Researcher: The target is a bacterial RelE/ParE family toxin from a type II toxin-antitoxin system: MYKITFSKNADKVLRRMPRNLALKIAKKIKELANDPHGMRNVKRLTNHPGYRFRVGDWRIVYTVNDNEFFVHVINVKTRGEVYK

The starting nanobody, numbered sequentially along its chain, is: EVQLVESGGGLVQAGGFLRLSCELRGSISGYPAMAWFRQAPGKEREFVAGMWYDETYAEFVKGRFTISRDNAKSTVYLQMSSLKPEDTAIYFCARQNYLGDLSREEEYTYWGRGTQVTVSS

Predicted complex (target, then binder):
């Protein structure tokens, strides 16, 4: 299992969202850590070195370091919070 | 620094109930994964239950224990029911720095001093 780190912003968003949604996203993040390259609904980001996967209207933006076995979650955002 | 303080242990008869508490003191950032481990006399320390946003339990728990968390109080609980003599152990609270496998002892950086649980026949 890869170790997971969170940006301050991603952590804050997860802590403040409705519990049922946070749980759903957390389970997907744990799936990601167990097999980062086996995730479904993943897109490589344009103009960024990372990826994103979707849970409903939410997008989880992350990077994978296969040499050190880390996943870093950069952002957790809705489609209404578009970052380019 | 981070300090974990367990309480709620004691002597209880088989079939009884206990609620363990673990207060996380000190400067805390983020939402760390927390867990309960236990160590019986002459045995290695073993995973009991862990929690991040979701919950993970050791197989021997079989629904008898429930981990929960009160973020406002920075406290994690282990509600124990249907206690058996083989549940007799020192119970330790632990906290991860980075999210890793909740069931693996080596993934935990901070440990409490433990609280004794004794279940008599």
């Amino acid at each position: 299992m890869y170790k997971i780190t969170f940006s301050k912003n991603a952590d804050k968003v997860l802590r403040r969202m409705p519990r049922n949604l946070a749980l759903k996203i957390a389970k997907k993040i744990k799936e990601l850590a167990n097999d980062p390259h086996g995730m479904r609904n993943v897109k490589r980001l344009t103009n960024h070195p990372g990826y994103r996967f979707r849970v409903g209207d939410w997008r989880i933006v992350y990077t994978v370091n296969d040499n050190e076995f880390f996943v870093h979650v950069i952002n957790v955002k809705t489609r209404g919070e578009v970052y380019k | 620094e981070v300090q974990l303080v367990e309480s709620g242990g004691g002597l209880v008869q088989a079939g009884g109930f206990l609620r363990l508490s673990c207060e996380l003191r000190g400067s805390i950032s983020g939402y760390p994964a927390m867990a309960w481990f236990r160590q019986a006399p002459g045995k290695e320390r073993e995973f009991v239950a862990g929690m991040w946003y979701d919950e993970t339990y050791a197989e021997f728990v079989k629904g008898r224990f429930t981990i929960s968390r009160d973020n406002a109080k920075s406290t994690v609980y282990l509600q124990m029911s249907s206690l058996k003599p083989e549940d007799t152990a020192i119970y330790f609270c632990a906290r991860q720095n980075y999210l890793g496998d909740l069931s693996r002892e080596e993934e935990y950086t901070y440990w409490g001093r433990g609280t004794q649980v004794t279940v008599s026949s």

Modeller: All structures and binding effects here are computed, and only experiments could confirm them.

Researcher: What does tyrosine in place of the binder's Leu102 do? That CDR3 leucine only grazes the target's Lys30.

Modeller: The candidate is predicted to bind more tightly and becomes the parent. Tyrosine also just grazes Lys30. The binder's Tyr98 leaves the target's Thr5 and hydrogen-bonds to its Lys3, which loses a salt bridge to the binder's Glu107. These mixed changes offer no clear explanation.

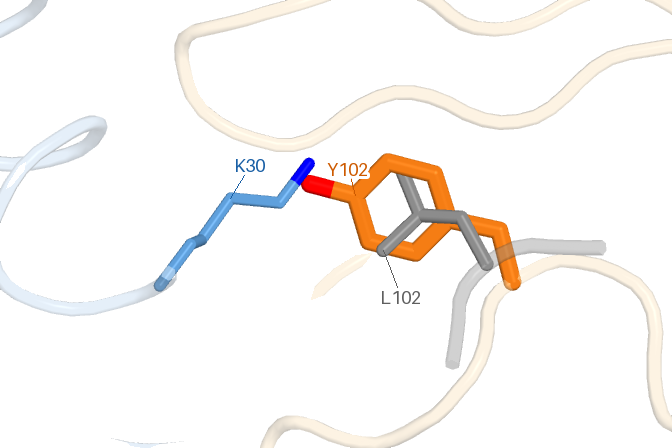
Tyrosine in place of Leu102 near Lys30, with the old side chain gray, the new one orange and target residues blue. Only one of the repeated predictions is pictured each time, with dashes for its possible hydrogen bonds; the discussion ignores those that don't recur across predictions.

Researcher: And alanine in place of Gly30, in CDR1? The glycine brushes the target's Asp11.

Modeller: Predicted affinity is lower, so glycine stays. Alanine brushes Asp11 too, and the binder's Tyr53 gains a hydrogen bond to the target's Leu14 backbone. The contacts don't account for the decline.

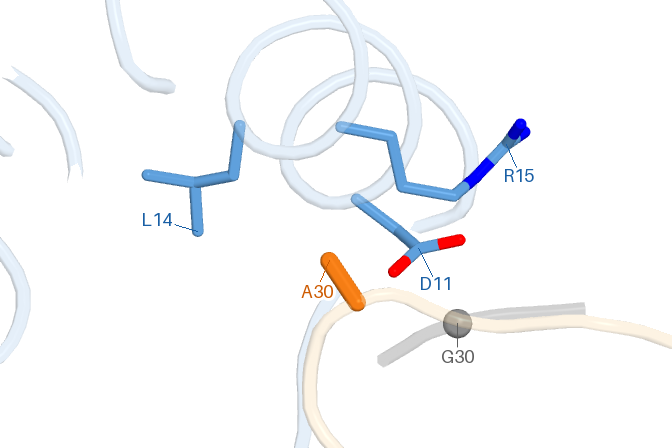
Alanine in place of Gly30 near the target's Asp11, Leu14 and Arg15, with the old binder overlaid on the new pose.

Researcher: What about tryptophan in place of Tyr102, which lightly touches the target's Lys30?

Modeller: That is predicted to be very damaging, and the parent stands. No reliable binding pose emerges. Perhaps the bulkier double ring fits poorly where leucine and tyrosine are accommodated.

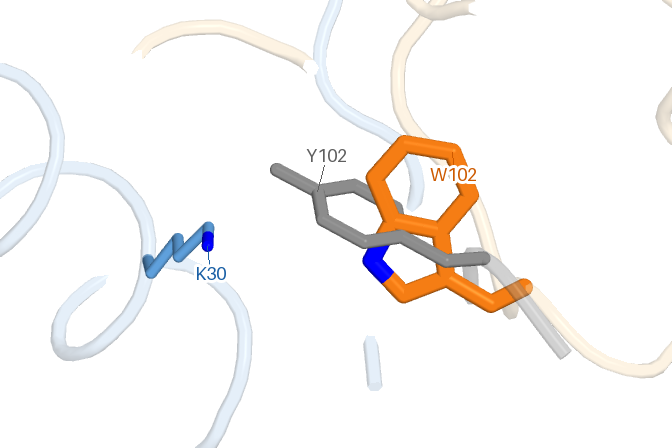
Tryptophan in place of Tyr102, with the target's Lys30.

Researcher: In CDR3, take threonine in place of Tyr98, isoleucine in place of Leu99 and serine in place of Gly100. On the target, Tyr98 hydrogen-bonds to Lys3 and rests against it and Phe70. Leu99 lies against Ile4, their backbones hydrogen-bonded, and Gly100 skims Met1.

Modeller: This candidate comes out ahead in the prediction, and all three substitutions carry forward. Thr98 rests on Thr5, Ile99 keeps the Ile4 contacts, and Ser100 skims Met1 and Lys3. The binder's Tyr102 now hydrogen-bonds to Lys30, and its Glu107 regains the Lys3 salt bridge. Threonine and isoleucine are beta-branched and favor extended backbones, which may suit pairing with the target's strand, though this candidate cannot separate their effects.

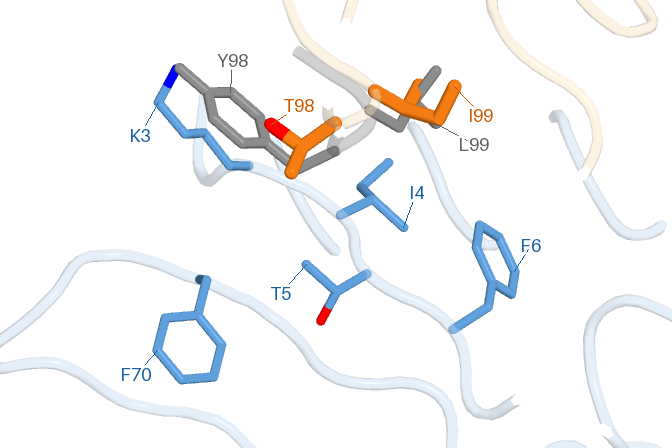
Isoleucine in place of Leu99 and threonine in place of Tyr98, with the target's Lys3, Ile4, Thr5, Phe6 and Phe70.

Researcher: Suppose we have serine in place of Gly30, methionine in place of Gln96 and aspartate in place of Asn97. The glycine grazes the target's Asp11 and Arg15, while the two CDR3 residues have no lasting target contact.

Modeller: The predicted effect is positive, making this the parent. Ser30 grazes only Asp11, positions 96 and 97 still lack stable contacts, and the binder's Thr98 shifts from the target's Thr5 to Lys3. The benefit may come through loop shape, but no single substitution can be credited.

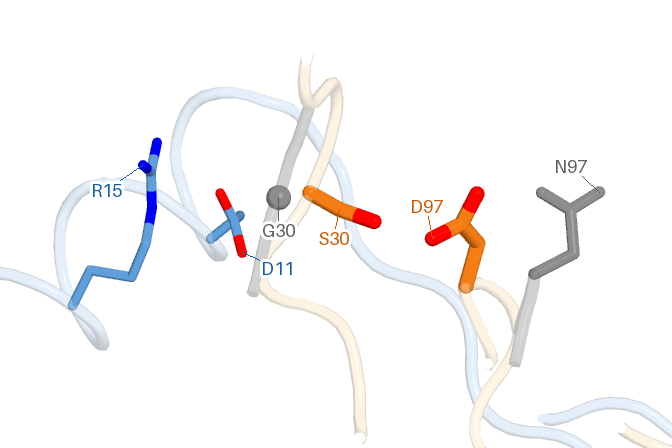
Serine in place of Gly30 and aspartate in place of Asn97, with the target's Asp11 and Arg15.

Researcher: How about proline in place of Thr98, glutamine in place of Ser100 and lysine in place of Glu107? All three current residues meet the target's Lys3: Thr98 by packing, Glu107 by a salt bridge, and Ser100 faintly, as it does Met1.

Modeller: Predicted affinity is far lower, with no dependable pose, so none is kept. Lysine could repel Lys3, and proline could distort the backbone beside the strand pairing. Their shares of the loss are unknown.

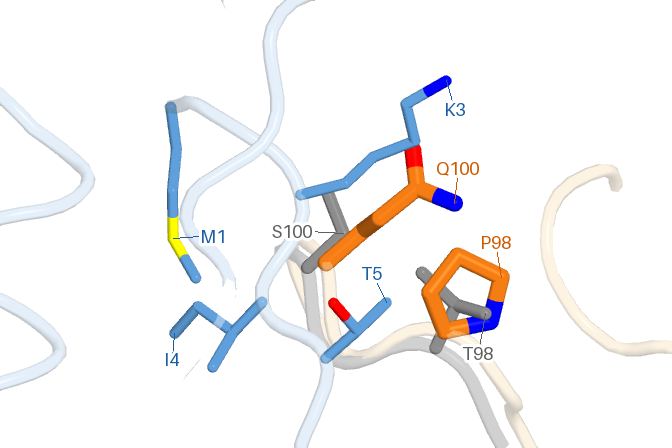
Proline in place of Thr98 and glutamine in place of Ser100, with the target's Met1, Lys3, Ile4 and Thr5.

Researcher: What happens with leucine in place of Ile99 alone? The isoleucine packs against the target's Ile4 and pairs with its backbone.

Modeller: It is predicted to bind much more weakly, so isoleucine stays. Leucine keeps both interactions, although the binder's Tyr53 loses its packing against the target's Arg15. That hardly explains so large a drop. Beta-branching may help hold this loop in shape.

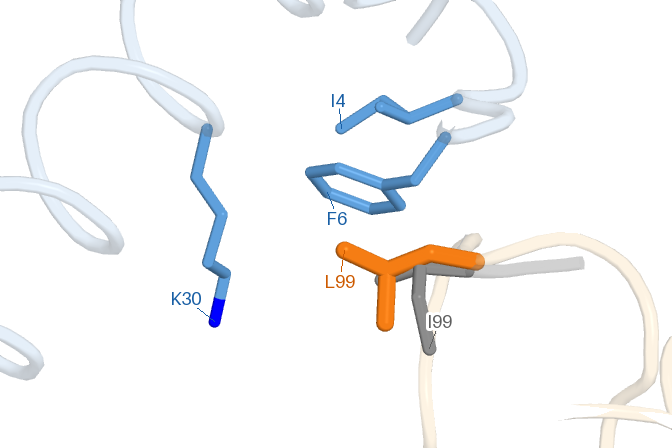
Leucine in place of Ile99, with the target's Ile4, Phe6 and Lys30.

Researcher: Now combine phenylalanine in place of Tyr31, leucine in place of Ile99 and leucine in place of Tyr102. In CDR1, Tyr31 leans on the target's Arg15 and makes a backbone hydrogen bond to Asp11. Ile99 pairs with Ile4, and Tyr102 hydrogen-bonds to Lys30.

Modeller: The combination falls far behind in the prediction and is dropped. Phe31 keeps Arg15 but loses the Asp11 bond, and Leu102 loses Lys30. Leu99 retains Ile4 and adds the target's Phe6, while the binder's Trp52 reaches the target's Ile29. The lost hydrogen bonds may matter, but Leu99 alone already carries a large predicted penalty.

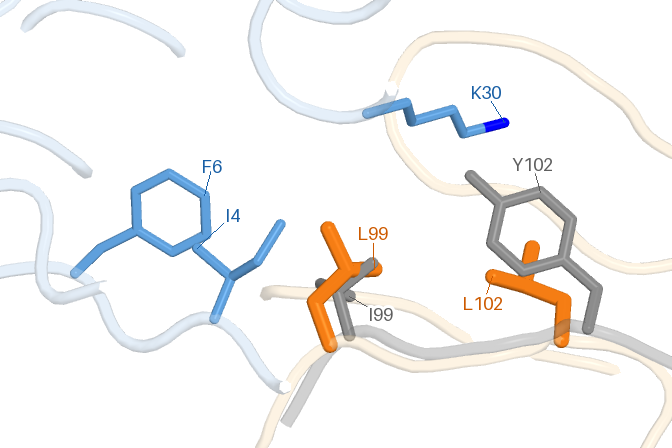
Leucines in place of Ile99 and Tyr102, with the target's Ile4, Phe6 and Lys30.

Researcher: And tryptophan in place of Glu107, the salt-bridge partner of the target's Lys3?

Modeller: The predicted effect is negative, and glutamate remains. Tryptophan lies against Lys3, while the binder's Tyr53 loses its packing with Arg15. Covering the lysine's hydrocarbon stem probably doesn't make up for losing the charge pair.

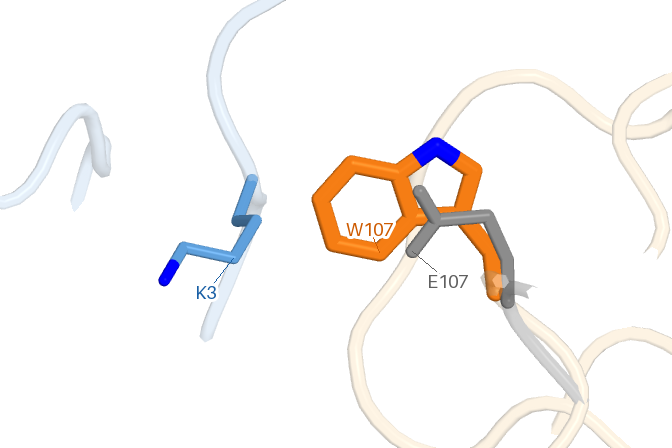
Tryptophan in place of Glu107, with the target's Lys3.

Researcher: In CDR2, Asp54 forms a salt bridge with the target's Lys30. What does glycine in place of Asp54 do?

Modeller: Predicted affinity is much lower, and the pose becomes uncertain, so aspartate stays. Glycine removes the negative charge facing this helix and may loosen the loop. As a lone substitution, it points to Asp54 as an anchor.

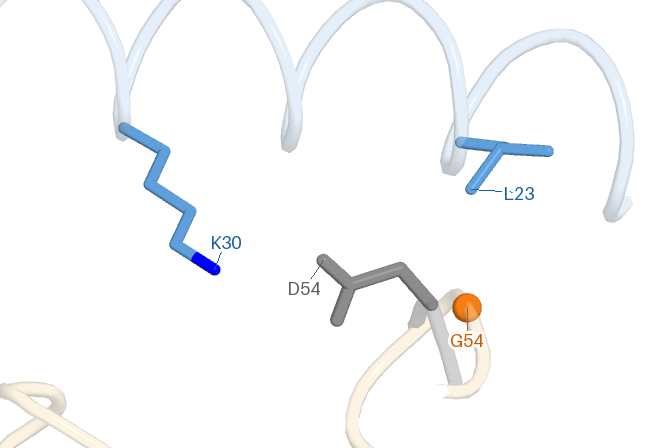
Glycine in place of Asp54, with the target's Leu23 and Lys30.

Researcher: Consider phenylalanine in place of Tyr31, threonine in place of Asp54 and threonine in place of Ser100. On the target, Tyr31 engages Asp11 and Arg15, Asp54 pairs with Lys30, and Ser100 brushes Met1 and Lys3.

Modeller: Together they are predicted to be severely damaging, and the parent is unchanged. The complex can't be modelled reliably. Neutral threonine cannot form the Lys30 salt bridge, which fits the glycine result, though the other substitutions may contribute.

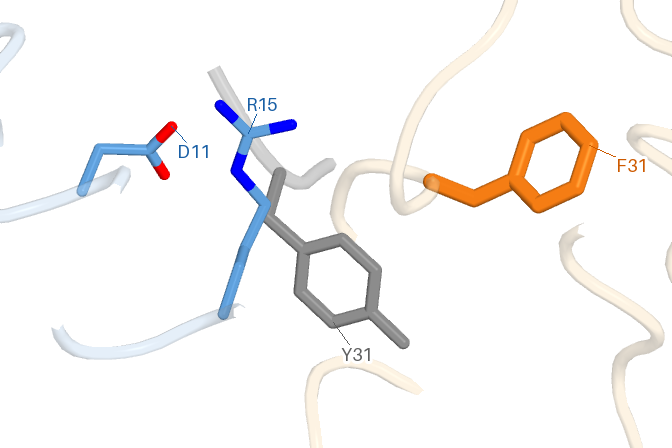
Phenylalanine in place of Tyr31, overlaid on the parent's pose, with the target's Asp11 and Arg15.

Researcher: What of tyrosine in place of Trp52, isoleucine in place of Thr98 and phenylalanine in place of Ile99? Trp52, in CDR2, covers the target's Phe6, Ala26 and Lys30. Thr98 rests on Lys3, and Ile99 pairs with Ile4.

Modeller: This candidate is predicted to bind far more weakly and is set aside. It has no trustworthy pose. Tyrosine may cover too little of the patch between strand and helix, or phenylalanine may fit badly against Ile4, but neither is isolated.

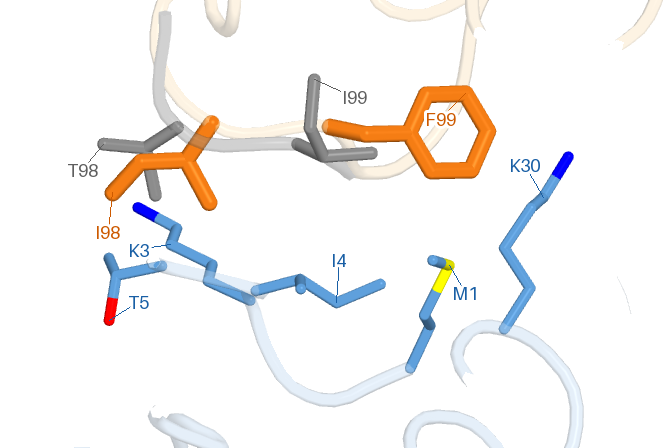
Isoleucine in place of Thr98 and phenylalanine in place of Ile99, overlaid on the parent's pose, near the target's Lys3, Ile4 and Thr5.

Researcher: And proline in place of Ser30? The serine makes only glancing contact with the target's Asp11.

Modeller: Proline is predicted to be advantageous and joins the parent. Its contact with Asp11 is just as light, but the binder's Ile28 gains a backbone hydrogen bond to the target's Arg15. Proline's ring restricts the backbone and may hold CDR1 in a shape that permits this bond.

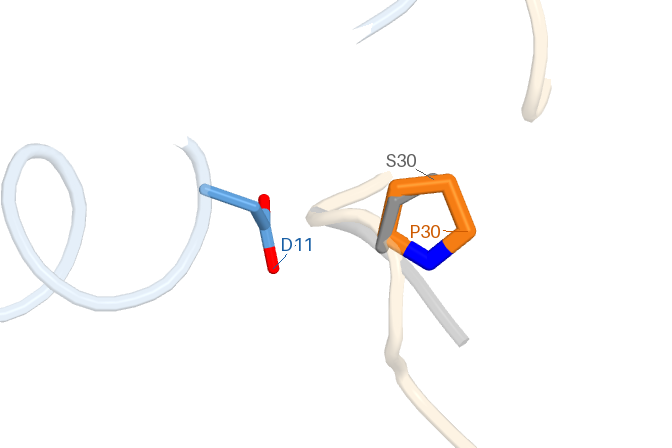
Proline in place of Ser30, with the target's Asp11.

Researcher: Take tryptophan in place of Tyr31, glutamate in place of Tyr53 and lysine in place of Asp54. Tyr31 meets the target's Asp11 and Arg15, and Asp54 its Lys30. Tyr53 nestles against Leu14, Arg15, Ala22 and Ala26, hydrogen-bonding to the Arg15 backbone.

Modeller: The predicted effect is strongly negative, so we keep the parent. No convincing pose remains. Glutamate would bring charge to a largely nonpolar patch, and lysine would face another lysine. Either could hurt, as could tryptophan's bulk.

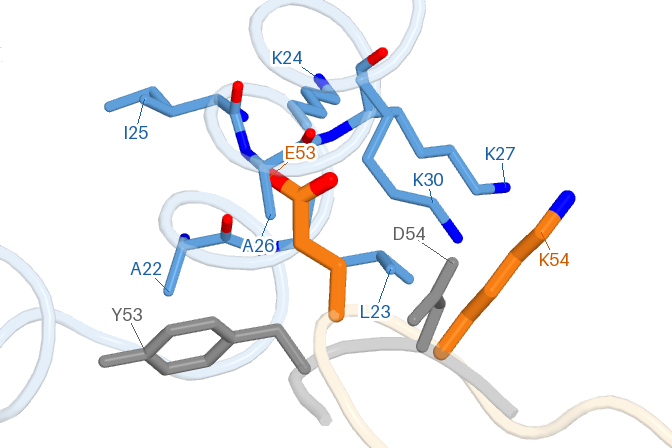
Glutamate in place of Tyr53 and lysine in place of Asp54, overlaid on the parent's pose, with target residues including Ala22, Ala26 and Lys30.

Researcher: How about glycine in place of Ser29, histidine in place of Tyr53 and phenylalanine in place of Asp101? Ser29 skims the target's Asp11 and Arg15, Tyr53 fills the patch around Leu14 and Ala26, and Asp101 skims Met1.

Modeller: It comes out well behind in the prediction and isn't retained. Its placement on the target is unresolved. The smaller, more polar histidine may fill that patch poorly, though the other substitutions could also disturb their loops.

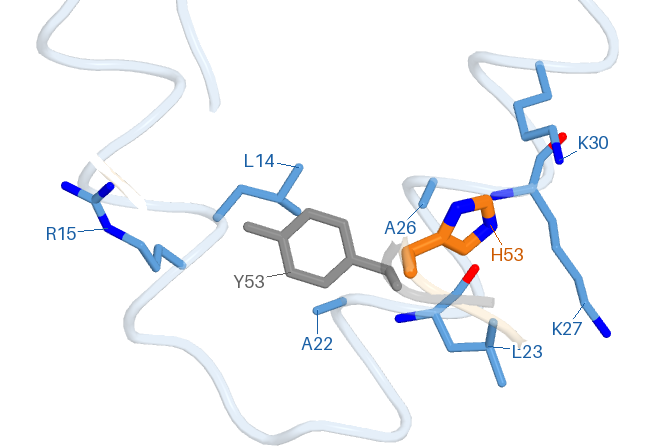
Histidine in place of Tyr53, overlaid on the parent's pose, with target residues including Leu14, Arg15, Ala22 and Ala26.

Researcher: Suppose phenylalanine in place of Tyr31 comes with arginine in place of Asp101 and serine in place of Tyr102. The tyrosines engage the target's Asp11 and Arg15, and its Lys30, respectively, while Asp101 grazes Met1.

Modeller: Predicted affinity drops sharply, and the parent stays. Without a credible pose, I can only suggest that serine is too short to reach Lys30, or that arginine is unwelcome near the target's lysines.

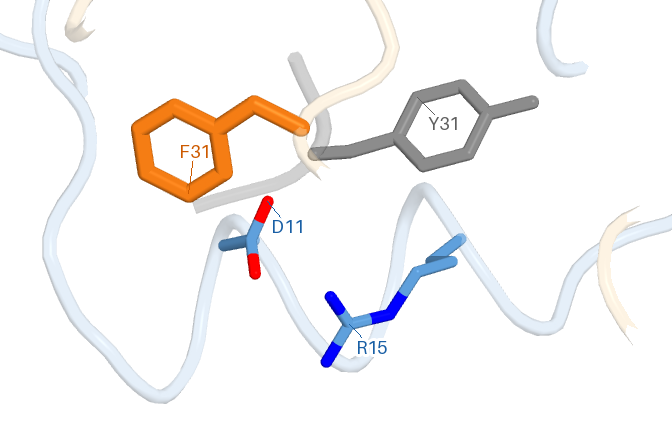
Phenylalanine in place of Tyr31, overlaid on the parent's pose, beside the target's Asp11 and Arg15.

Researcher: And alanine in place of Ser29, glycine in place of Asp101 and threonine in place of Tyr102? Ser29 brushes the target's Asp11 and Arg15, Asp101 brushes Met1, and Tyr102 hydrogen-bonds to Lys30.

Modeller: The candidate is predicted to bind much more weakly and is discarded. Its pose is unreliable. Threonine offers a hydroxyl without tyrosine's reach, and glycine may slacken CDR3, but the causes can't be separated.

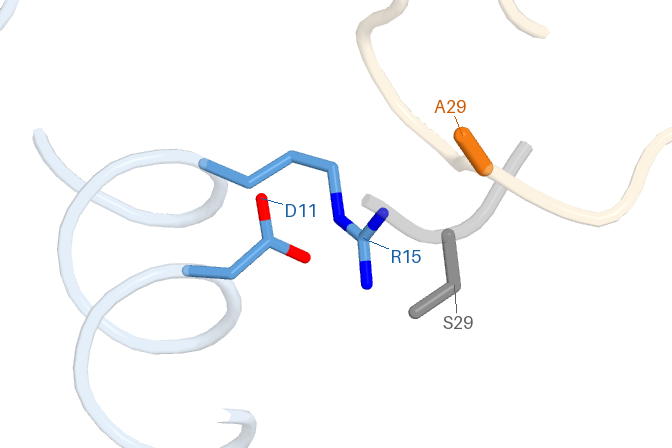
Alanine in place of Ser29, overlaid on the parent's pose, with the target's Asp11 and Arg15.

Researcher: Which design is best overall?

Modeller: The parent carrying Pro30, Met96, Asp97, Thr98, Ile99, Ser100 and Tyr102. It has a confidently modelled interface and is predicted to bind far more tightly than the starting nanobody: EVQLVESGGGLVQAGGFLRLSCELRGSISPYPAMAWFRQAPGKEREFVAGMWYDETYAEFVKGRFTISRDNAKSTVYLQMSSLKPEDTAIYFCARMDTISDYSREEEYTYWGRGTQVTVSS

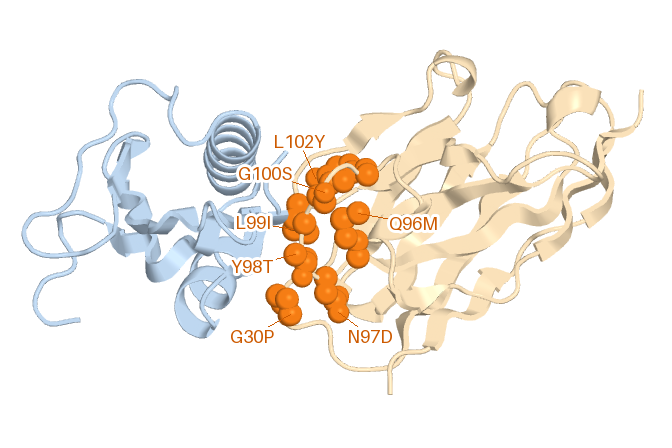
The final complex, with the target pale blue, the binder pale orange and side chains that differ from the start as orange spheres.

Researcher: What does this target want from a binder?

Modeller: The predictions favor backbone pairing with the target's Ile4 through Ile99, with a compact Thr98 alongside. They favor acidic partners for its lysines: Asp54 for Lys30 and Glu107 for Lys3. Tyr102 adds a hydrogen bond to Lys30.

The binder's aromatic Trp52 and Tyr53 cover the target's Phe6 and helical face, while Tyr31 and the Ile28 backbone hold Arg15, apparently helped by Pro30. Those three aromatics are only ever changed in combinations, so their individual importance is less certain.

In the binder, the predictions argue against removing either of those acids, and against leucine at 99, tryptophan at 102 or alanine at 30.